Target, the HicA toxin of a toxin-antitoxin system from Clostridia: MGYTFTWDDIEKICRKLGMKKQGKTAVWKGVGPDGIKRTCVIHAKHKGNIGSGLAQKIATRELGFSSVEEMYNFLKAI

Starting antibody Fv: VH: EVQLVQSGAEVKKPGASVKVSCKASGYTSTSYFMYWVRQAPGQGLEWIGEIDTDDGITNFNEKFKSRATLTVDTSTSTAYLELSSLRSEDTAVYYCAREEKRTYWGQGTLVTVSS VL: DIQMTQSPSSLSASVGDRVTITCKASQNINYNVAWFQQKPGKAPKGLIRSANKLDSGVPSRFSGSGSGTDFTLTISSLQPEDFATYYCQQVNWDSGTFGQGTKVEIK

Predicted starting complex, target first:
Amino acid sequence: MGYTFTWDDIEKICRKLGMKKQGKTAVWKGVGPDGIKRTCVIHAKHKGNIGSGLAQKIATRELGFSSVEEMYNFLKAI
Amino acid sequence: EVQLVQSGAEVKKPGASVKVSCKASGYTSTSYFMYWVRQAPGQGLEWIGEIDTDDGITNFNEKFKSRATLTVDTSTSTAYLELSSLRSEDTAVYYCAREEKRTYWGQGTLVTVSS
Amino acid sequence: DIQMTQSPSSLSASVGDRVTITCKASQNINYNVAWFQQKPGKAPKGLIRSANKLDSGVPSRFSGSGSGTDFTLTISSLQPEDFATYYCQQVNWDSGTFGQGTKVEIK
């Protein structure tokens, strides 16, 4: 796919969104770009690029971007 | 379309508890925050607290933290607010609101606390 | 807790006027503010999310702006049906505090 992400990228996105890591867990909570409260789980043990289907789910369902492209543009603006 | 239908009006005496229900009907999602707001007569909106239906974690306005309990029964799509040790200043309309892709509001439940 | 201070608490305006309502957060909330309209006897109705994103079905005369701590709701040309009370709400991950409200009366 044209947009690729690592789990490090997702963590950067969560930090820029102002999300808070819940203690020592993999869970991050905050308000997505759509103004809705969101929960995102970061699987930092998995190396390499996130699959395109999972990236779509993270962008739209977990974080609340309108598209993977919007999430990519958000990342690049960091 | 999601509709939030709340239980009927309640009359309570000081010191009692009340439990207000909020049932989602129609087209619904299981992953959302449900929050509760009240409005005393002639007053503004006051946030009580919220519950994340995914993990059951709650957050409360400090004013209500010791007296309020929020629960969700996902099998019935019903959220509950329980408020204990009622006082006359707890007389208000109580609303549930659900955040997913947009905000949905219940119709409100009048709770009257009088001796 | 994050406090939201609305001003003014009330205003009177004529049909066609531009109305501006402000809301100040006690700390930086980025763009995480929503605006609601409430008419007497009714549940609140959403107008704006994320400071400037108009909810579906809301007339384009409503707009929002601001970031950080200072936010504004604007009605560009007040209509008779806009007589209502308006609330801002901060939407933080662990709270959702409302401002005190602004009552808009038609002069």
């Amino acid at each position: 796919m044209g947009y690729t992400f690592t789990w490090d990228d997702i963590e950067k996105i969560c930090r820029k969104l102002g999300m808070k890591k819940q203690g020592k867990t993999a869970v991050w909570k905050g308000v997505g770009p759509d103004g809705i409260k969101r929960t995102c789980v970061i699987h930092a043990k998995h190396k390499g690029n996130i699959g395109s289907g999972l990236a779509q789910k993270i962008a739209t369902r977990e974080l609340g971007f309108s598209s993977v492209e919007e999430m990519y543009n958000f990342l690049k603006a960091i | 379309e999601v509709q939030l239908v709340q239980s009927g009006a309640e009359v309570k005496k000081p010191g009692a508890s009340v439990k207000v229900s909020c049932k989602a009907s129609g087209y619904t999602s299981t992953s959302y925050f449900m929050y509760w707001v009240r409005q005393a007569p002639g007053q503004g909106l006051e946030w009580i607290g919220e519950i994340d239906t995914d993990d059951g974690i709650t957050n409360f306005n400090e004013k209500f933290k010791s007296r309020a309990t929020l629960t969700v029964d996902t099998s019935t799509s019903t959220a509950y607010l329980e408020l204990s040790s009622l006082r006359s200043e707890d007389t208000a309309v109580y609303y549930c609101a659900r955040e997913e892709k947009r905000t949905y509001w219940g119709q409100g439940t009048l709770v009257t606390v009088s001796s | 807790d994050i406090q939201m201070t609305q001003s003014p608490s009330s205003l009177s305006a004529s049909v066609g006027d531009r109305v501006t309502i402000t809301c100040k957060a006690s700390q930086n909330i980025n763009y995480n503010v929503a605006w609601f309209q409430q008419k007497p006897g009714k549940a609140p109705k959403g107008l704006i999310r994320s400071a400037n994103k108009l909810d579906s079905g809301v007339p384009s005369r409503f707009s929002g702006s601001g970031s950080g701590t200072d936010f504004t709701l604007t009605i560009s040309s007040l209509q008779p049906e806009d007589f209502a009370t308006y609330y801002c709400q901060q939407v933080n991950w662990d709270s959702g505090t409302f401002g005190q409200g602004t009552k808009v009366e038609i002069k």

The site centres on two target strands, Lys29 to Gly32 and Gly35 to Thr39, joined by a turn at Pro33 and Asp34. Beside them lie Arg15 to Gly18, Lys20, Glu70 and Phe74. Antibody residues are marked HC (heavy chain) or LC (light chain) and numbered sequentially; unmarked residues are the target's.

Nothing here is measured in a lab: structures are predicted, and a computed interface score decides each outcome. Each step mutates the running best, and only a superior result is carried forward.

Step 1. What does HC Glu100→Asp / LC Trp93→Asp do to the starting design?

Prediction: The variant is inferior by the score. Neither it nor the start docks reliably in the model, so contacts cannot explain the difference.

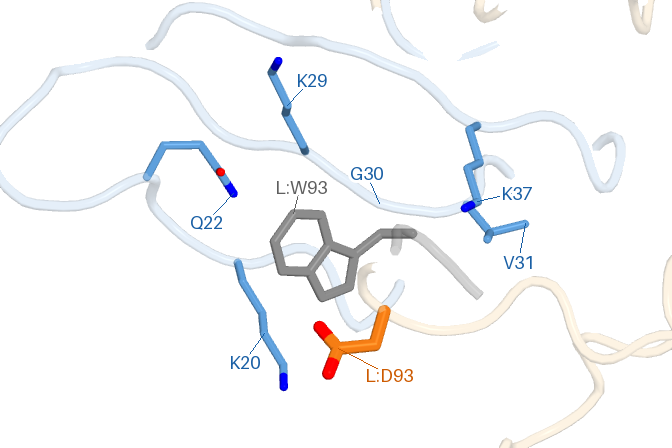
LC Trp93→Asp near Lys29, Gly30 and Lys37, with the old side chain gray, the new one orange and target residues blue. The close-ups each come from a single predicted structure, whose polar contacts are dashed; some don't hold up in repeat predictions, and the text doesn't count them.

Step 2. How does HC Asp54→Glu / HC Ile57→Trp fare?

Prediction: It is superior by the score and becomes the running best. A defined pose appears: in CDR-H2, HC Trp57 rests against Lys29 while HC Glu54 grazes Thr39 and Val41. A broad ring against lysine's hydrocarbon stem may help, though neither mutation is tested alone.

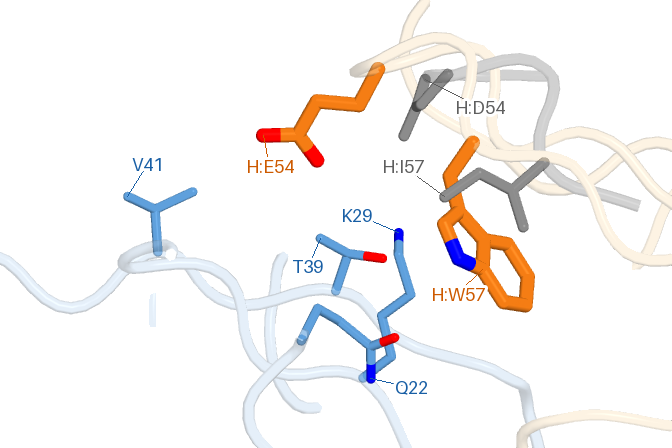
HC Asp54→Glu / HC Ile57→Trp with Gln22, Lys29, Thr39 and Val41.

Step 3. What follows from HC Phe33→Trp / LC Asn30→Tyr?

Prediction: By the score, this pair is inferior. HC Phe33 lies against Lys37 and Arg38 beforehand, and LC Asn30 has no stable partner. The variant's placement is too uncertain to reveal a cause.

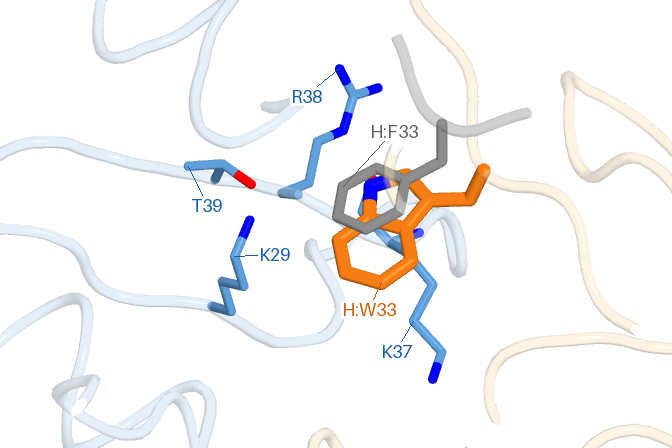
HC Phe33→Trp beside Lys37 and Arg38.

Step 4. What about LC Asn92→Trp / LC Ser95→Tyr?

Prediction: The result is inferior by the score. Both original CDR-L3 residues hydrogen-bond to Lys37 through their backbones. The variant has no dependable pose, perhaps because two bulky rings disturb that loop.

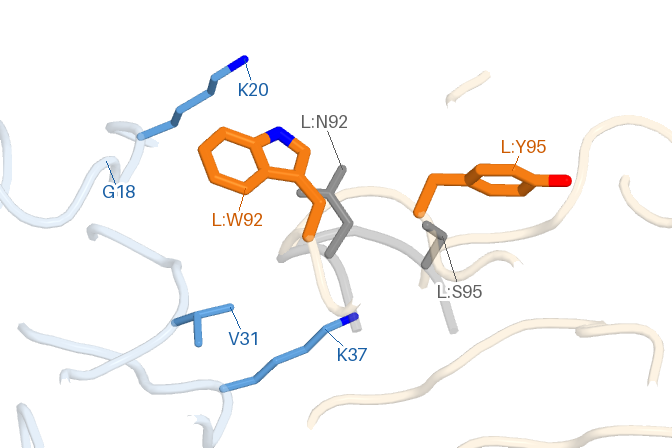
LC Asn92→Trp / LC Ser95→Tyr near Val31 and Lys37.

Step 5. How does HC Tyr32→Arg / HC Phe33→Trp / HC Glu99→Met compare?

Prediction: Superior by the score, this trio is kept. HC Trp33 contacts Lys29 and Lys37 and hydrogen-bonds to the Lys37 backbone, which phenylalanine's ring cannot do. HC Met99 gives Ile36 a nonpolar partner where glutamate only brushes it. HC Arg32 reaches Thr39, although it sits near the like-charged Lys29. HC Trp33 also appears in step 3, so its accompanying mutations evidently matter.

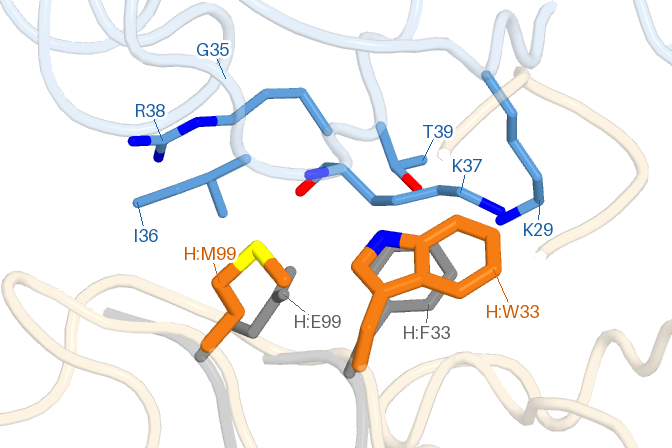
HC Phe33→Trp / HC Glu99→Met with Lys29, Ile36 and Lys37.

Step 6. What happens with HC Asp55→Val / LC Arg49→His?

Prediction: The design is far inferior by the score and no longer settles on the target. Valine cannot keep the salt bridge from HC Asp55 to Lys29, and the framework residue LC Arg49 is a partner for Ile36. Either loss could contribute.

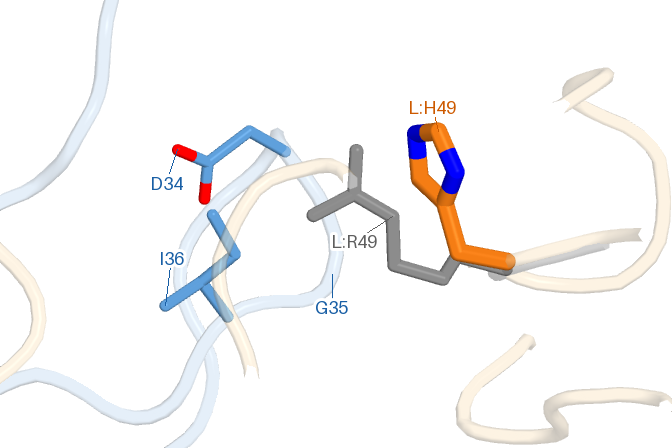
LC Arg49→His near Asp34, Gly35 and Ile36, with the variant overlaid on the earlier pose.

Step 7. Where does LC Ser50→Thr / LC Asn92→Ser lead?

Prediction: To a new running best, superior by the score. LC Thr50 trades a hydrogen bond to the Gly35 backbone for packing against Asp34. LC Ser92 keeps the main-chain bond to Lys37, and LC Val91 gains contact with Val31.

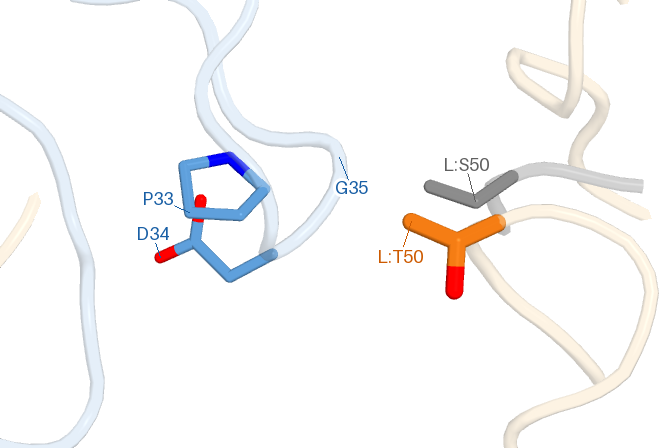
LC Ser50→Thr beside Pro33, Asp34 and Gly35.

Step 8. What is the effect of LC Asn30→Tyr / LC Tyr31→Phe / LC Thr50→Ser?

Prediction: This set is inferior by the score. LC Ser50 bonds to the Pro33 and Gly35 backbones, but LC Tyr30 finds no lasting partner and LC Phe31 only skims Gly32. LC Val91 also leaves Val31, a possible cost.

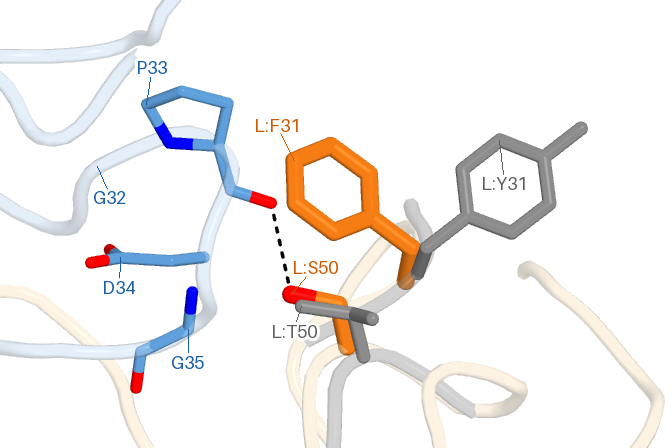
LC Tyr31→Phe / LC Thr50→Ser with Gly32 through Gly35.

Step 9. How does HC Trp57→Ile / LC Asn30→Tyr turn out?

Prediction: It proves superior by the score, and both mutations stay. HC Ile57 gives up tryptophan's contacts with Gln22 and Lys29, and the pose shifts. LC Tyr30 now covers Leu17 and Gly18, while LC Arg49 and LC Thr50 bond to the turn's backbone. HC Arg32 moves away from Lys29. Releasing the heavy chain's hold may let the tyrosine reach a surface it misses in step 8.

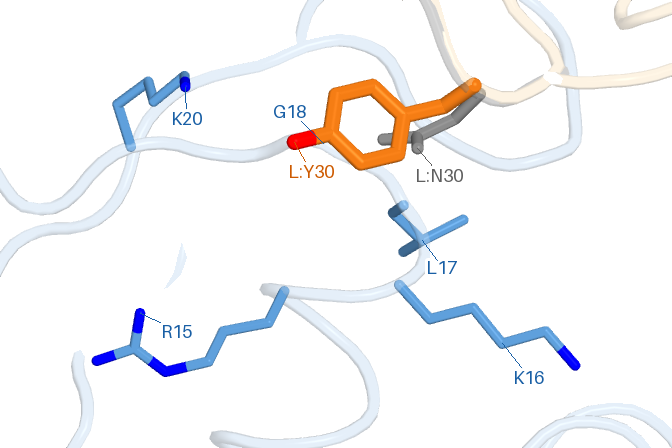
LC Asn30→Tyr near Leu17 and Gly18, with the old binder overlaid on the new pose.

Step 10. What comes of HC Trp33→Asp / LC Asn32→Ile / LC Trp93→Gln?

Prediction: By the score, it is far inferior. Both tryptophans press against Lys37, whereas HC Asp33 hardly reaches it and LC Gln93 loses it. LC Ile32 still meets Val31, but the pose moves and two bonds to the turn disappear. An opposite charge seems a poor substitute for rings around this lysine.

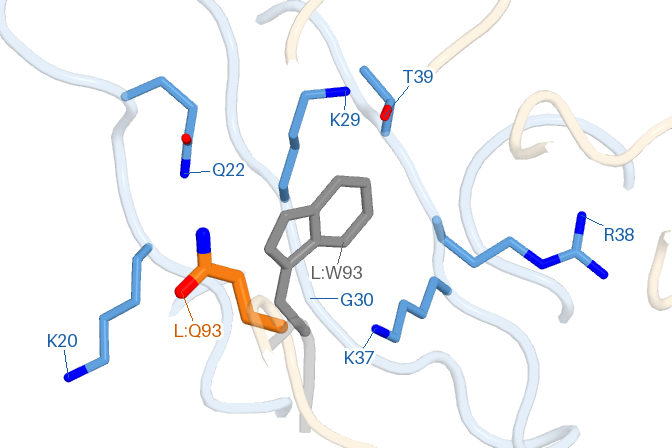
LC Trp93→Gln with Lys29, Gly30 and Lys37.

Step 11. And LC Tyr31→Phe / LC Asn32→His / LC Thr50→Ser?

Prediction: The combination is superior by the score and is carried forward. LC Phe31 exchanges tyrosine's Lys16 contact for Leu17, Pro33 and Phe74, a nonpolar patch suited to a ring without a hydroxyl. LC His32 adds hydrogen bonds to the Leu17 and Val31 backbones, and LC Ser50 bonds to Gly35 as well as Pro33. Two of these mutations also appear in step 8, so the shifted pose or the histidine may make the difference.

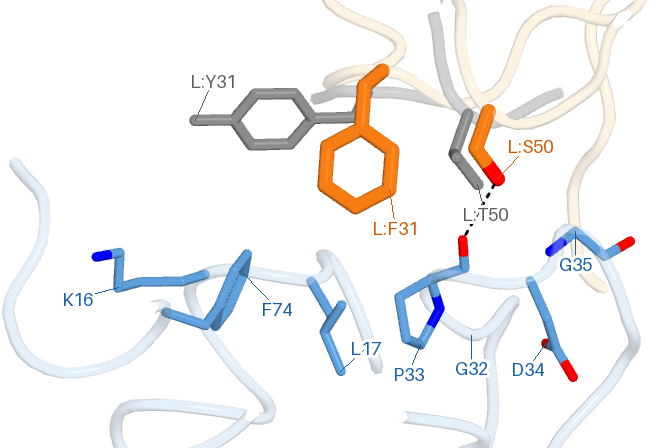
LC Tyr31→Phe / LC Thr50→Ser with Leu17, Pro33, Gly35 and Phe74.

Step 12. What does HC Ser31→Ile / HC Tyr35→Phe / HC Met99→Gly bring?

Prediction: A design inferior by the score. HC Tyr35's packing against Lys37 is lost, as are light touches on Ile36 from the other two positions. None of the replacements holds a contact.

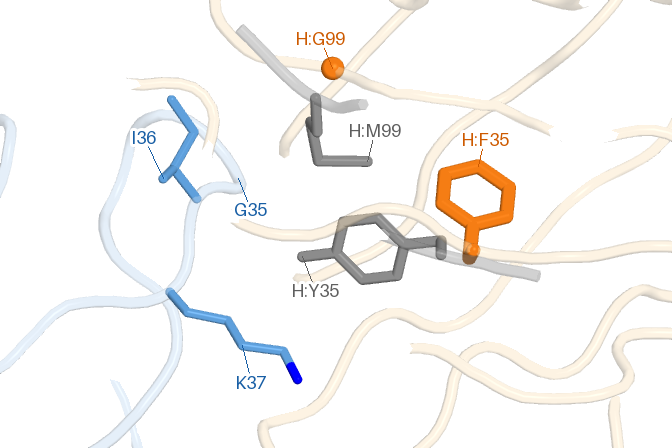
HC Tyr35→Phe / HC Met99→Gly near Gly35, Ile36 and Lys37.

Step 13. How does LC Ser50→Asp / LC Val91→Phe perform?

Prediction: It is far inferior by the score, with no trustworthy pose. Aspartate cannot donate serine's hydrogen bonds and may be repelled by Asp34. Phenylalanine may be too large where LC Val91 meets Val31.

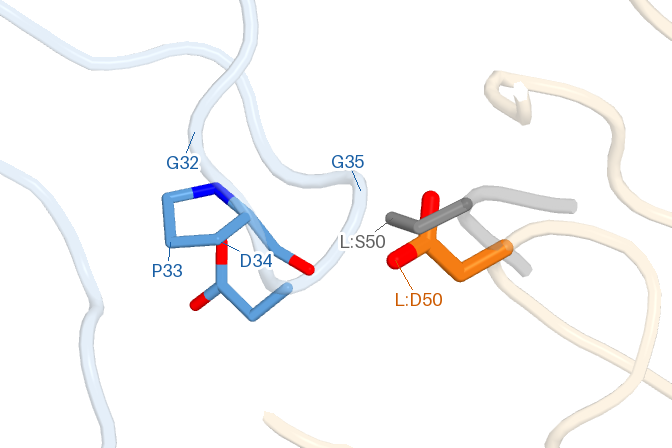
LC Ser50→Asp beside Pro33, Asp34 and Gly35.

Step 14. What results from HC Arg32→Pro / LC Gly96→Trp?

Prediction: The pair is superior by the score and joins the running best. Neither position steadily touches the target before or after, and LC Ser92 loses its bond to Lys37. The contacts do not explain this gain.

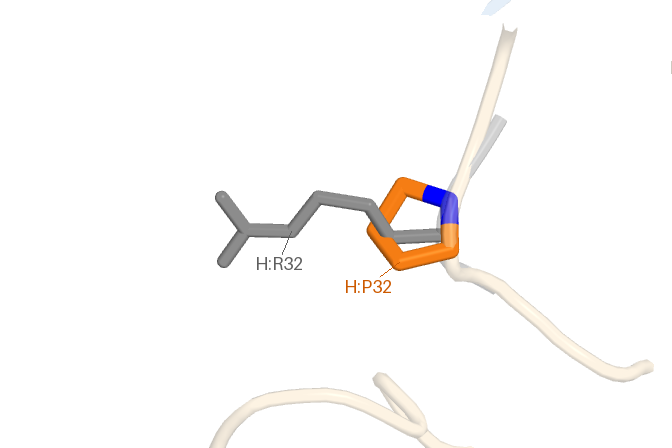
HC Arg32→Pro, with no target residue close enough to draw.

Step 15. Where does LC His32→Asn / LC Lys53→Glu stand?

Prediction: Far inferior by the score. LC Asn32 still touches Val31 but lacks histidine's two bonds to the target backbone. LC Glu53 loses lysine's bond to Pro33 and its salt bridge with Glu70, which the reversed charge may now repel.

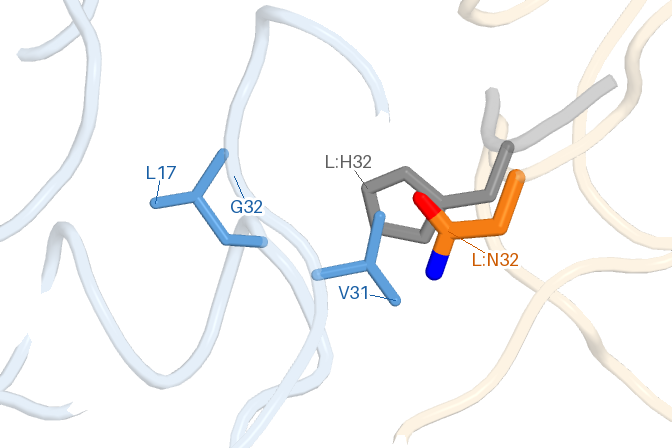
LC His32→Asn with Leu17, Val31 and Gly32.

Step 16. What about HC Trp33→Tyr / HC Met99→Asn / LC Trp93→Glu?

Prediction: These mutations are together inferior by the score. HC Tyr33 stays against Lys37, and HC Asn99 gains a bond to the Gly35 backbone. LC Glu93 keeps the main-chain bond to Lys37 but loses packing against it and Gly30, suggesting that tryptophan's breadth matters.

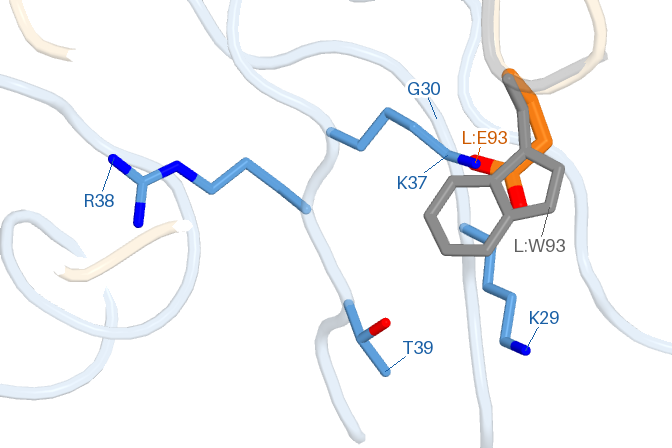
LC Trp93→Glu near Lys29, Gly30 and Lys37.

Step 17. How does HC Met99→Gln / LC Tyr30→Val / LC Ser50→Thr fare?

Prediction: It comes out inferior by the score. HC Gln99 leans on Ile36, but the smaller LC Val30 loses Gly18, and LC Thr50 swaps two hydrogen bonds for contact with Asp34. Given step 7, threonine's value probably depends on the pose and the accompanying mutations.

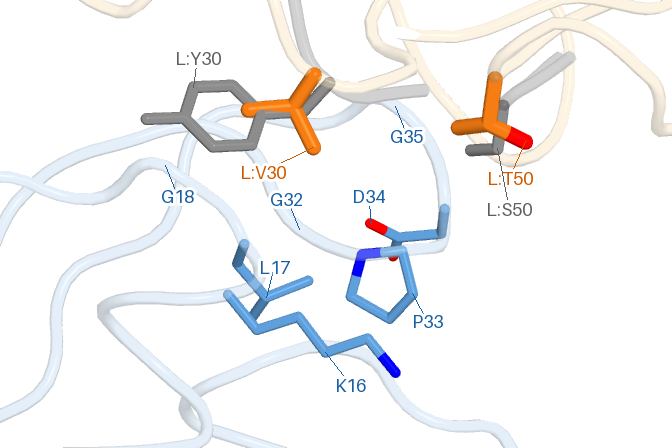
LC Tyr30→Val / LC Ser50→Thr with Leu17, Gly18 and Pro33 through Gly35.

Step 18. What happens with LC Phe31→Trp / LC Ser50→Pro?

Prediction: The variant is far inferior by the score. LC Trp31 retains Leu17 and Phe74 but loses Pro33. LC Pro50 sits against the turn with no hydrogen-bond donor, and LC Lys53 also loses its bond to Pro33. A poorer fit to the turn is a plausible cause.

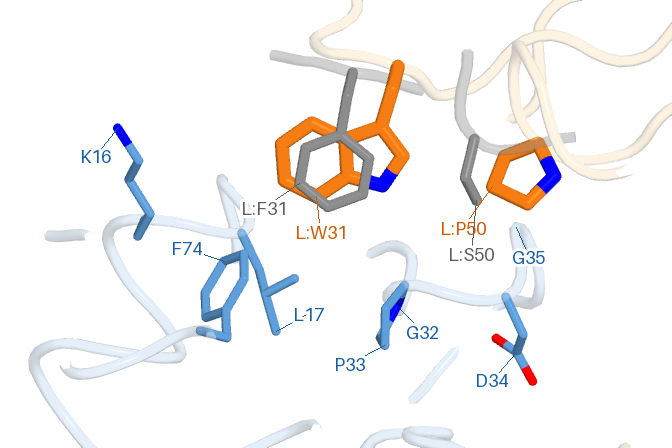
LC Phe31→Trp / LC Ser50→Pro with Leu17, Pro33, Asp34 and Phe74.

The overall best is the step 14 design, built through steps 2, 5, 7, 9 and 11. It is far superior to the start by the score, and its interface is predicted with confidence.

Its sequence: VH: EVQLVQSGAEVKKPGASVKVSCKASGYTSTSPWMYWVRQAPGQGLEWIGEIDTEDGITNFNEKFKSRATLTVDTSTSTAYLELSSLRSEDTAVYYCARMEKRTYWGQGTLVTVSS VL: DIQMTQSPSSLSASVGDRVTITCKASQNIYFHVAWFQQKPGKAPKGLIRSANKLDSGVPSRFSGSGSGTDFTLTISSLQPEDFATYYCQQVSWDSWTFGQGTKVEIK

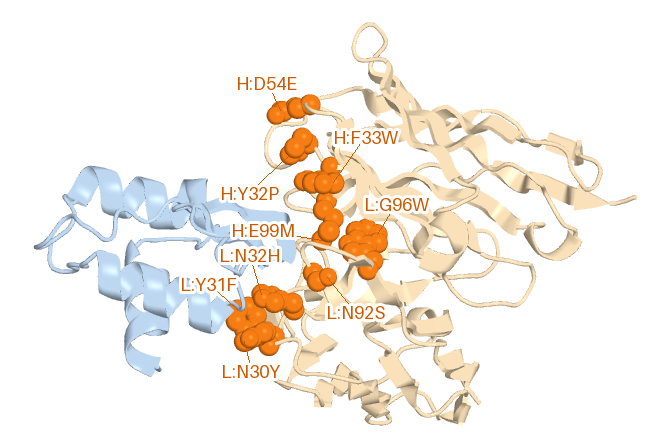
The whole final complex, with the target pale blue, the binder pale orange and side chains that differ from the start as orange spheres.

The predictions favor a binder that offers hydrogen bonds to this target's exposed backbone, chiefly from the light chain. LC Arg49, a small LC Ser50 and LC Lys53 engage Pro33 to Gly35, while LC His32 links Leu17 and Val31. They also favor aromatic rings at LC Tyr30 and LC Phe31 around Leu17, a compact LC Val91 against Val31, and the positive LC Lys53 facing Glu70. Lys37 is best served by both packing and charge, with HC Trp33 and LC Trp93 against it and HC Glu50 supplying a salt bridge.

Because mutations come in groups, individual blame remains an inference. Still, the predictions disfavor designs that replace those two tryptophans with smaller polar residues, put acids at LC positions 50 or 53, put proline at LC position 50, or enlarge LC Phe31 or LC Val91.